# A minibinder on the β-strands of an Rv3235 family protein

The surface our binder covers is a set of β-strands on an Rv3235 family protein from Nocardiopsis, with small nonpolar side chains in the middle and charged and aromatic ones around them. The binder, 84 residues long, lays two helices and their connecting loop across it.

Target sequence: MPRPHPPRRPSAIRHHRIQGAWSPRQVARLAQLTAEVLAGERTPVQVEPLLEPRPYSMLCRRAGAFRERTRPRVLRTWVHPQGPSVAEVAALIGCGRRRRVLAFRLARKDGMWVCTDLETDVGKS

Starting binder: MSEELRAGANFLKENAMIAFGSKKFVQLNKLMGEDLGFTNEKLFEKFLKYAEKFYESSSEKEKEKLEKKIDKVLEKLIKEVEAQ

All structures here are computed, and every outcome comes from comparing predicted interfaces rather than from measurement. Each variant is built on the best design so far, the incumbent, and judged against it.

## 1. A19F

We begin in the binder's loop, where A19 touches the target's V101. With phenylalanine there, the ranking is essentially unchanged, and the incumbent stays. The ring keeps V101 and also reaches target D121, so there seems to be room for it but little reward.

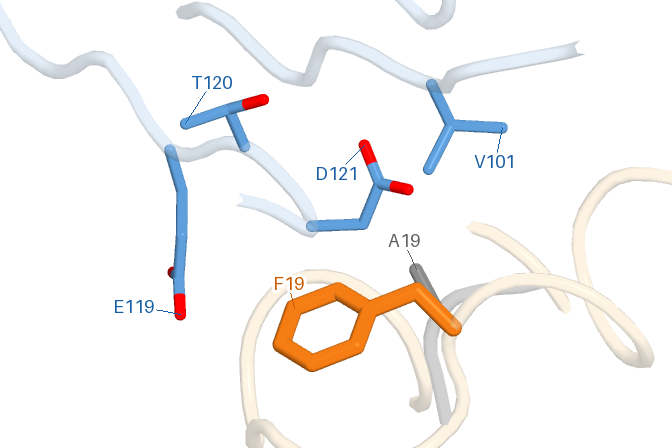
A19F near target V101, E119, T120 and D121, with the old side chain gray, the new one orange and the target's residues blue. Here and below, any dashes link polar atoms that lie close in one sampled model; the description keeps to bonds found in a majority of the models.

## 2. K24L

On helix 2, K24 forms salt bridges with target E88 and D117 and lies against A103 and F104. Leucine brings a large predicted loss. It keeps the nonpolar contacts but cannot pair with either carboxylate, which suggests that the charge matters.

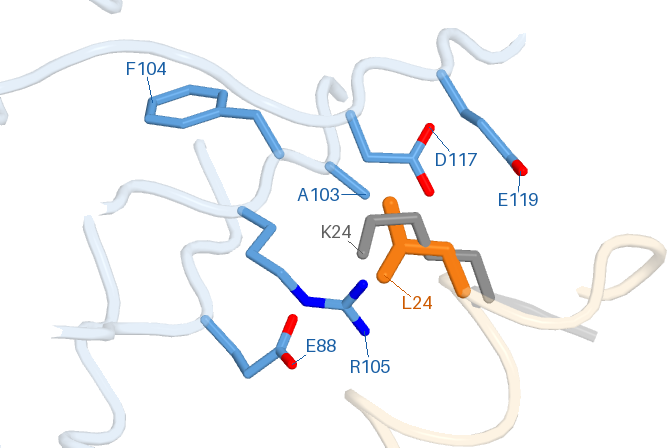
K24L among target E88, A103, D117 and E119.

## 3. E4R

E4, early in helix 1, only grazes target H16. Reversing its charge leaves the ranking about level, and we keep the incumbent. Arginine finds no lasting partner, so this position probably lies outside the working interface.

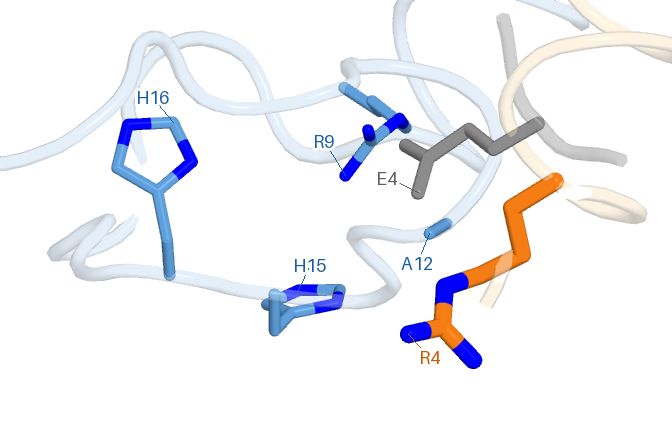
E4R near target R9, A12, H15 and H16.

## 4. G8S/M32F

G8 on helix 1 brushes target R76 and W78, while M32 on helix 2 rests against W78 and A90. The pair ranks lower. Serine adds a hydrogen bond to R76 and phenylalanine keeps methionine's partners, but binder L28 loses target V89 and A90. The added bulk may displace helix 2, though we cannot say which replacement is responsible.

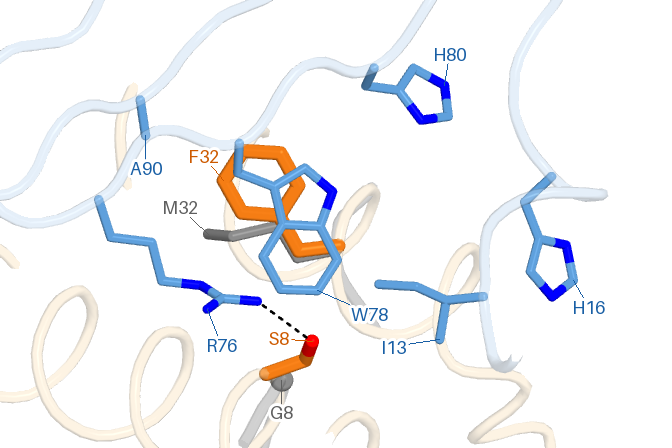
G8S/M32F around target R76, W78, H80 and A90.

## 5. I18M

At the end of helix 1, I18 nestles against target R99, V101 and D121. Methionine ranks far lower. It retains R99 and V101 but loses D121; a flexible, unbranched chain probably fills this spot less snugly than isoleucine.

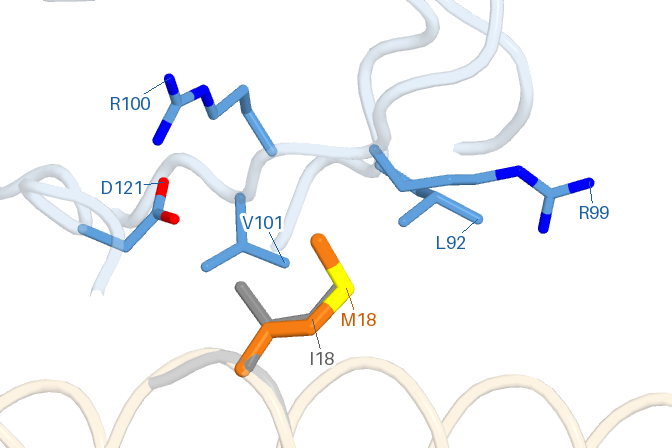
I18M beside target R99, V101 and D121.

## 6. I18Y

Now the same isoleucine, with its three target neighbours, becomes tyrosine. The predicted loss is large, and the binder can no longer be placed reliably. Together with methionine, this suggests a site that suits a compact, branched side chain.

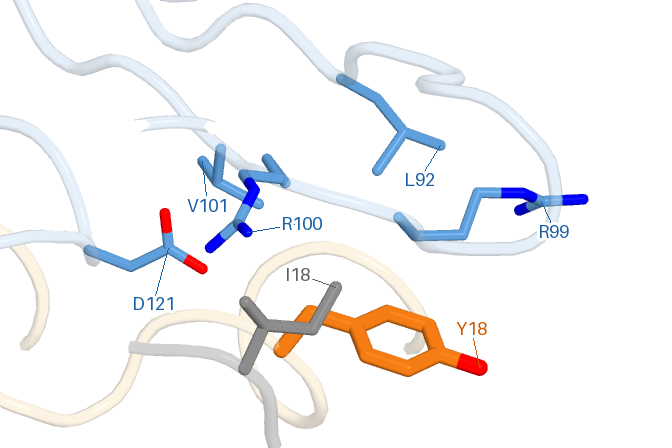
I18Y with target L92, R99, V101 and D121.

## 7. A19L/M32F

Here we replace both A19, next to target V101, and M32, next to W78 and A90. This variant falls far below the incumbent, leaving no trustworthy binding geometry to inspect. M32F has appeared in a loss before, but never alone, and since position 19 accepted phenylalanine, size alone would not explain trouble with leucine.

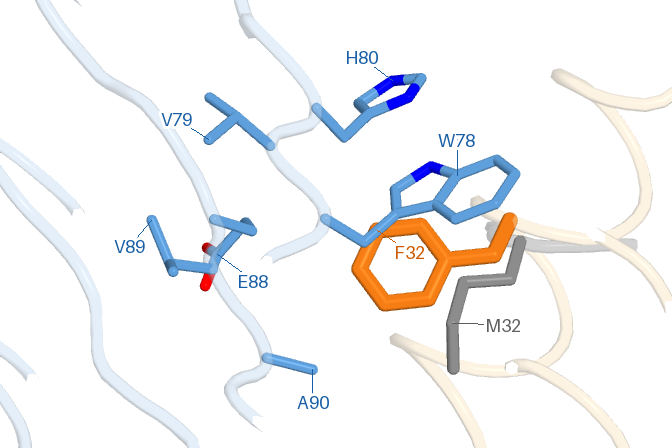
M32F with target W78, H80, E88 and A90.

## 8. K24E

We return to the lysine that bridges target E88 and D117, and substitute glutamate. The result is a large predicted loss, with no dependable placement of the binder. Repulsion between neighbouring carboxylates is the likely reason.

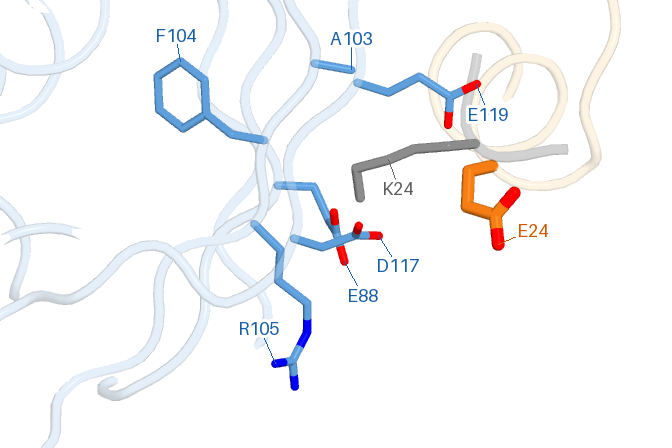
K24E, laid onto the earlier design's pose, near target E88, D117 and E119.

## 9. L28I/F54Y

L28 on helix 2 contacts target E88, V89, A90 and A103, whereas F54 on helix 3 has no regular target partner. This pair ranks higher and becomes the incumbent.

I28 now leans on target W78, as does binder L31, and binder F11 adds target T77 and A91. Meanwhile binder M32 loses A90, and L36 loses W78. The helices appear to settle differently. Y54 remains out of contact, but it could act through the fold, so the credit belongs to the pair.

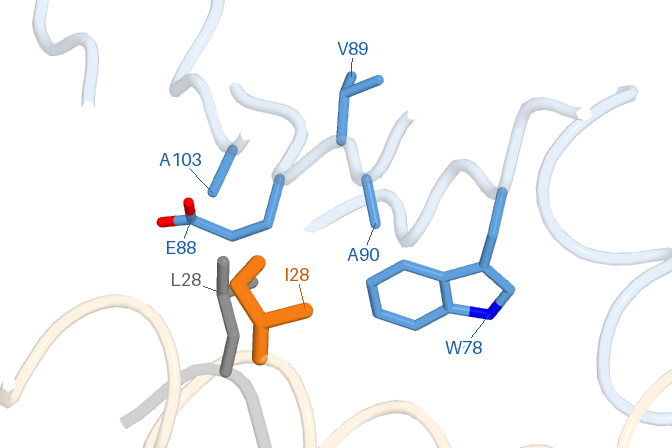
L28I among target W78, E88, V89, A90 and A103.

## 10. D35W

Further along helix 2, D35 hydrogen-bonds to target W78 and H80. Tryptophan gives a predicted loss. It still touches W78, but both hydrogen bonds disappear, and aromatic contact apparently does not make up for them.

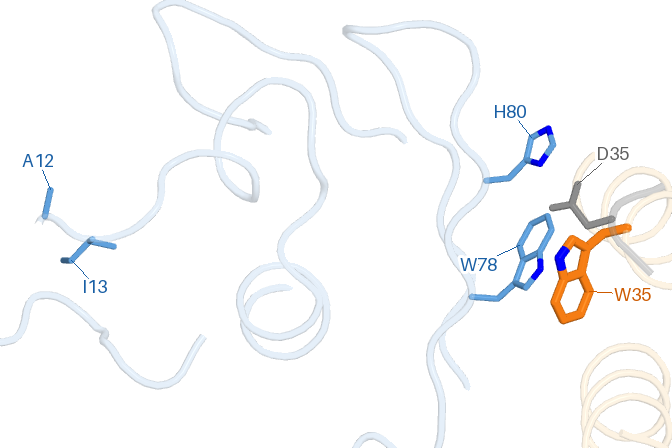
D35W beside target W78 and H80.

## 11. E4K/F25Y

In this incumbent, E4 skims target R9, P10 and S11, and F25 on helix 2 covers target V101, L102, A103, E119 and T120. The variant ranks lower. K4 makes no stable contact, while Y25 keeps all those neighbours and hydrogen-bonds to the backbone of V101, A103 and E119.

The contacts do not explain the loss. Burying a hydroxyl may cost more than its bonds return, although F25Y is not tested alone.

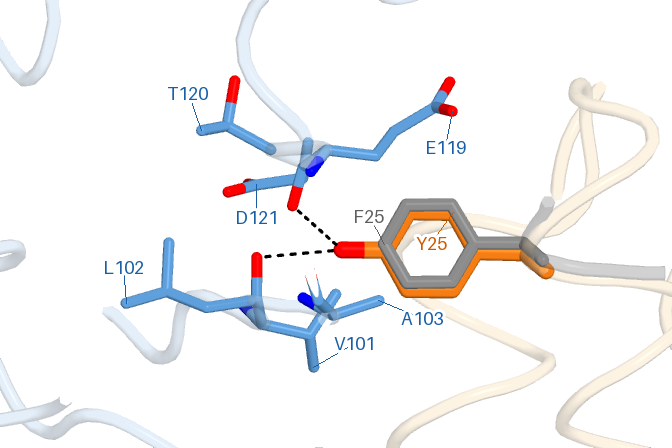
F25Y over target V101, L102, A103, E119 and T120.

## 12. K24R

K24, still paired with target E88 and D117, now becomes arginine. We get a predicted gain, and carry R24 forward. Both salt bridges persist, binder I28 picks up target A103, and binder E14 reaches target L92. The broad guanidinium group may span the two carboxylates better than lysine does, despite the like charge of target R105 nearby.

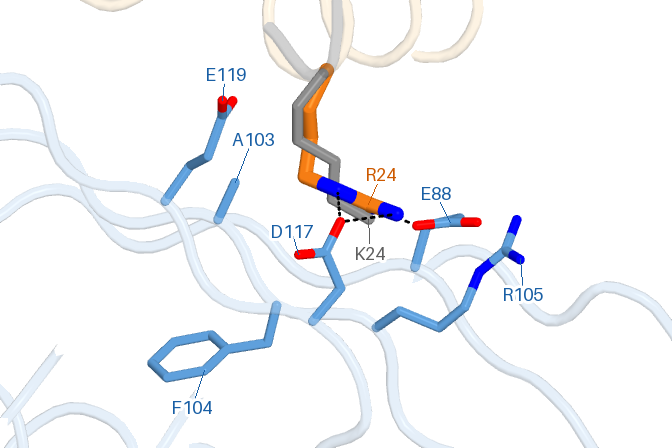
K24R among target E88, R105, D117 and E119.

## 13. E4D/R24M

E4 now lightly touches target R76, and R24 holds the two salt bridges. With aspartate and methionine in their places, the design ranks far lower. D4 has no steady partner; M24 lies along target A103, F104, R105, D117 and E119 but forms no ion pair. Given the leucine result at 24, the missing charge is the likelier cause.

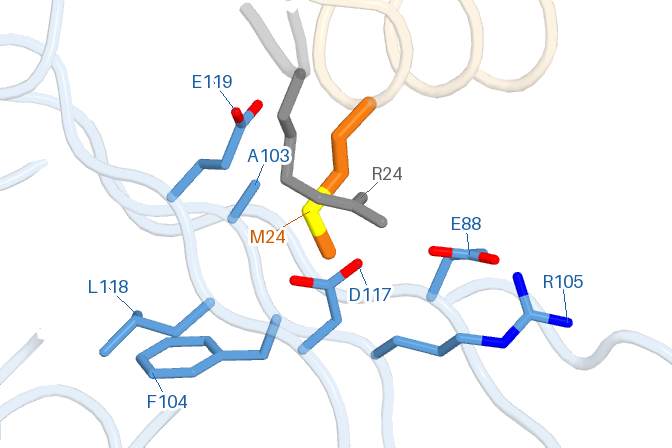
R24M among target E88, A103, R105 and D117.

## 14. A19L/L31R

The loop's A19 currently touches target D121, and L31 on helix 2 sits against target W78 and H80. Changing both produces a large predicted loss. L19 adds target K124, R31 keeps leucine's partners without gaining a salt bridge, and binder I28 loses A103. Both variants containing A19L fare badly, but an unpaired charge at 31 could also be costly.

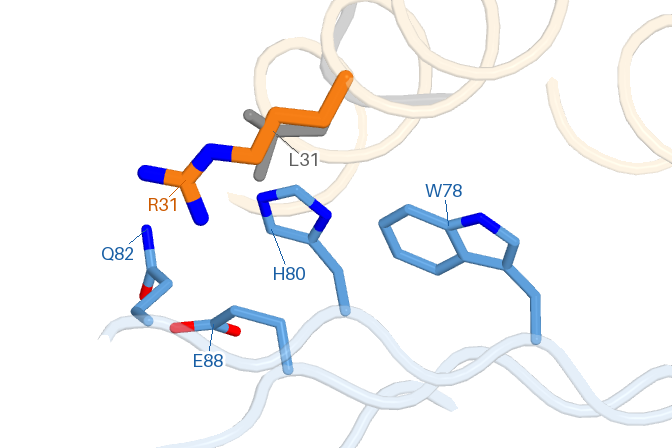
L31R near target W78, H80, Q82 and E88.

## 15. F11M/F25S

F11 on helix 1 spreads over target R76, T77, W78, A90, A91 and L92, while F25 covers the patch around V101 and A103. Without these two rings, the design ranks lower. M11 keeps every partner except T77, but S25 retains only a faint contact with target E119. The uncovered patch probably contributes, though the two effects are not separated.

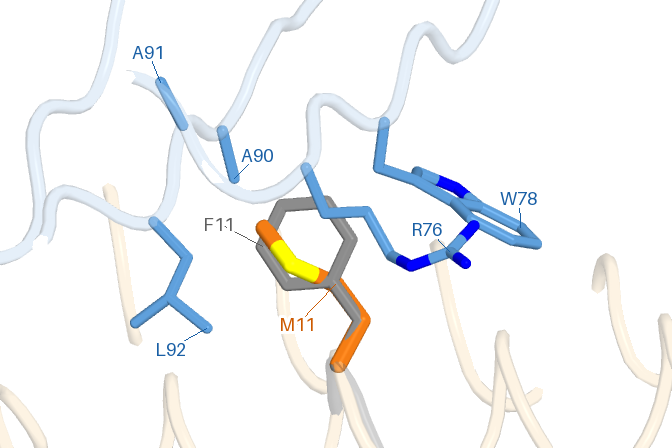
F11M against target R76, W78, A90, A91 and L92, with the old binder laid onto the new pose.

## 16. N15F/M32L

N15 on helix 1 hardly reaches target A90 and V101, and M32 rests on W78. This combination yields a predicted gain and takes over as incumbent. F15 lies against A90, A91 and V101, while L32 keeps W78. In the binder's loop, A19 regains target V101 and S22 meets E119, though a few contacts elsewhere lapse. A ring plausibly suits this nonpolar patch better than an amide, but leucine may share the credit.

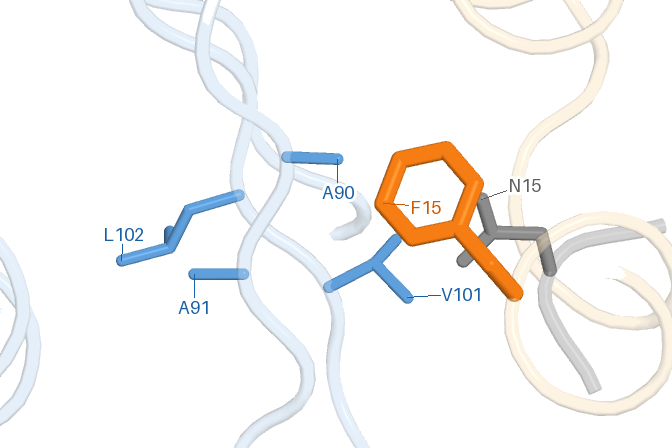
N15F over target A90, A91, V101 and L102.

## 17. S22D/L36M

The loop's S22 touches target E119, and L36 on helix 2 is back against target W78. The double replacement ranks lower. D22 gains a salt bridge with target K124 but sits close to the negative E119. M36 keeps W78, and binder F15 loses target A91. Repulsion may outweigh the new bridge, although methionine could also contribute.

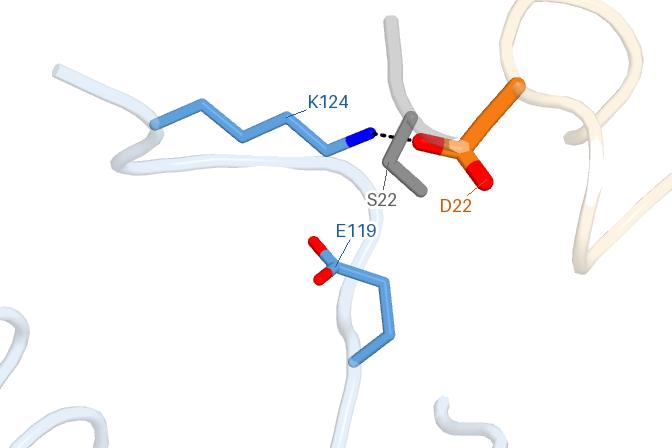
S22D with target E119 and K124.

## What this target wants

The best design is variant 16, which carries N15F/K24R/L28I/M32L/F54Y. It ranks far higher than the start, and its interface is predicted with confidence.

Final binder: MSEELRAGANFLKEFAMIAFGSKRFVQINKLLGEDLGFTNEKLFEKFLKYAEKYYESSSEKEKEKLEKKIDKVLEKLIKEVEAQ

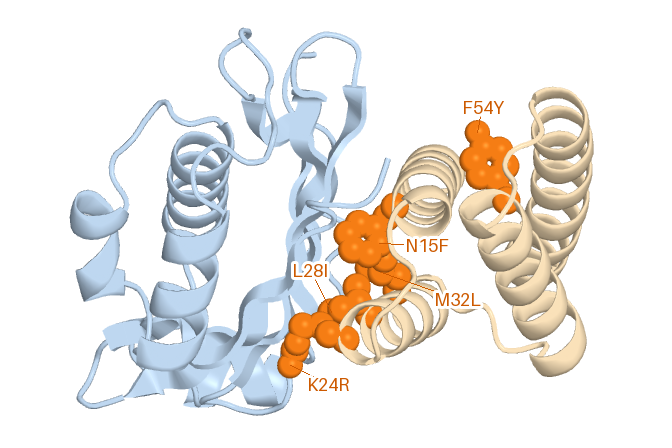
The final complex, with the target pale blue, the binder pale orange and side chains that differ from the start as orange spheres.

The predictions favor a nonpolar centre with matched polar groups around it. Binder phenylalanines at 11, 15 and 25 cover the target's strands around A90, L92, V101 and A103, and a compact isoleucine at 18 fits beside V101. Aliphatic residues at 28, 31, 32 and 36 line the side bearing target W78, H80 and E88.

Among the polar positions, the clearest preference is a positive charge at 24, ideally arginine, facing target E88 and D117. Aspartate at 35 supplies hydrogen bonds to W78 and H80. Binder E14 pairs with target R99, and A7 makes a backbone hydrogen bond to R76, though neither is varied here.

The predictions argue against neutral or acidic residues at 24, methionine or tyrosine at 18, and tryptophan at 35. More tentatively, since they appear only in pairs, avoid leucine at 19, aspartate at 22, tyrosine or serine at 25, arginine at 31 and phenylalanine at 32. An extra hydrogen bond or salt bridge does not by itself guarantee stronger predicted binding.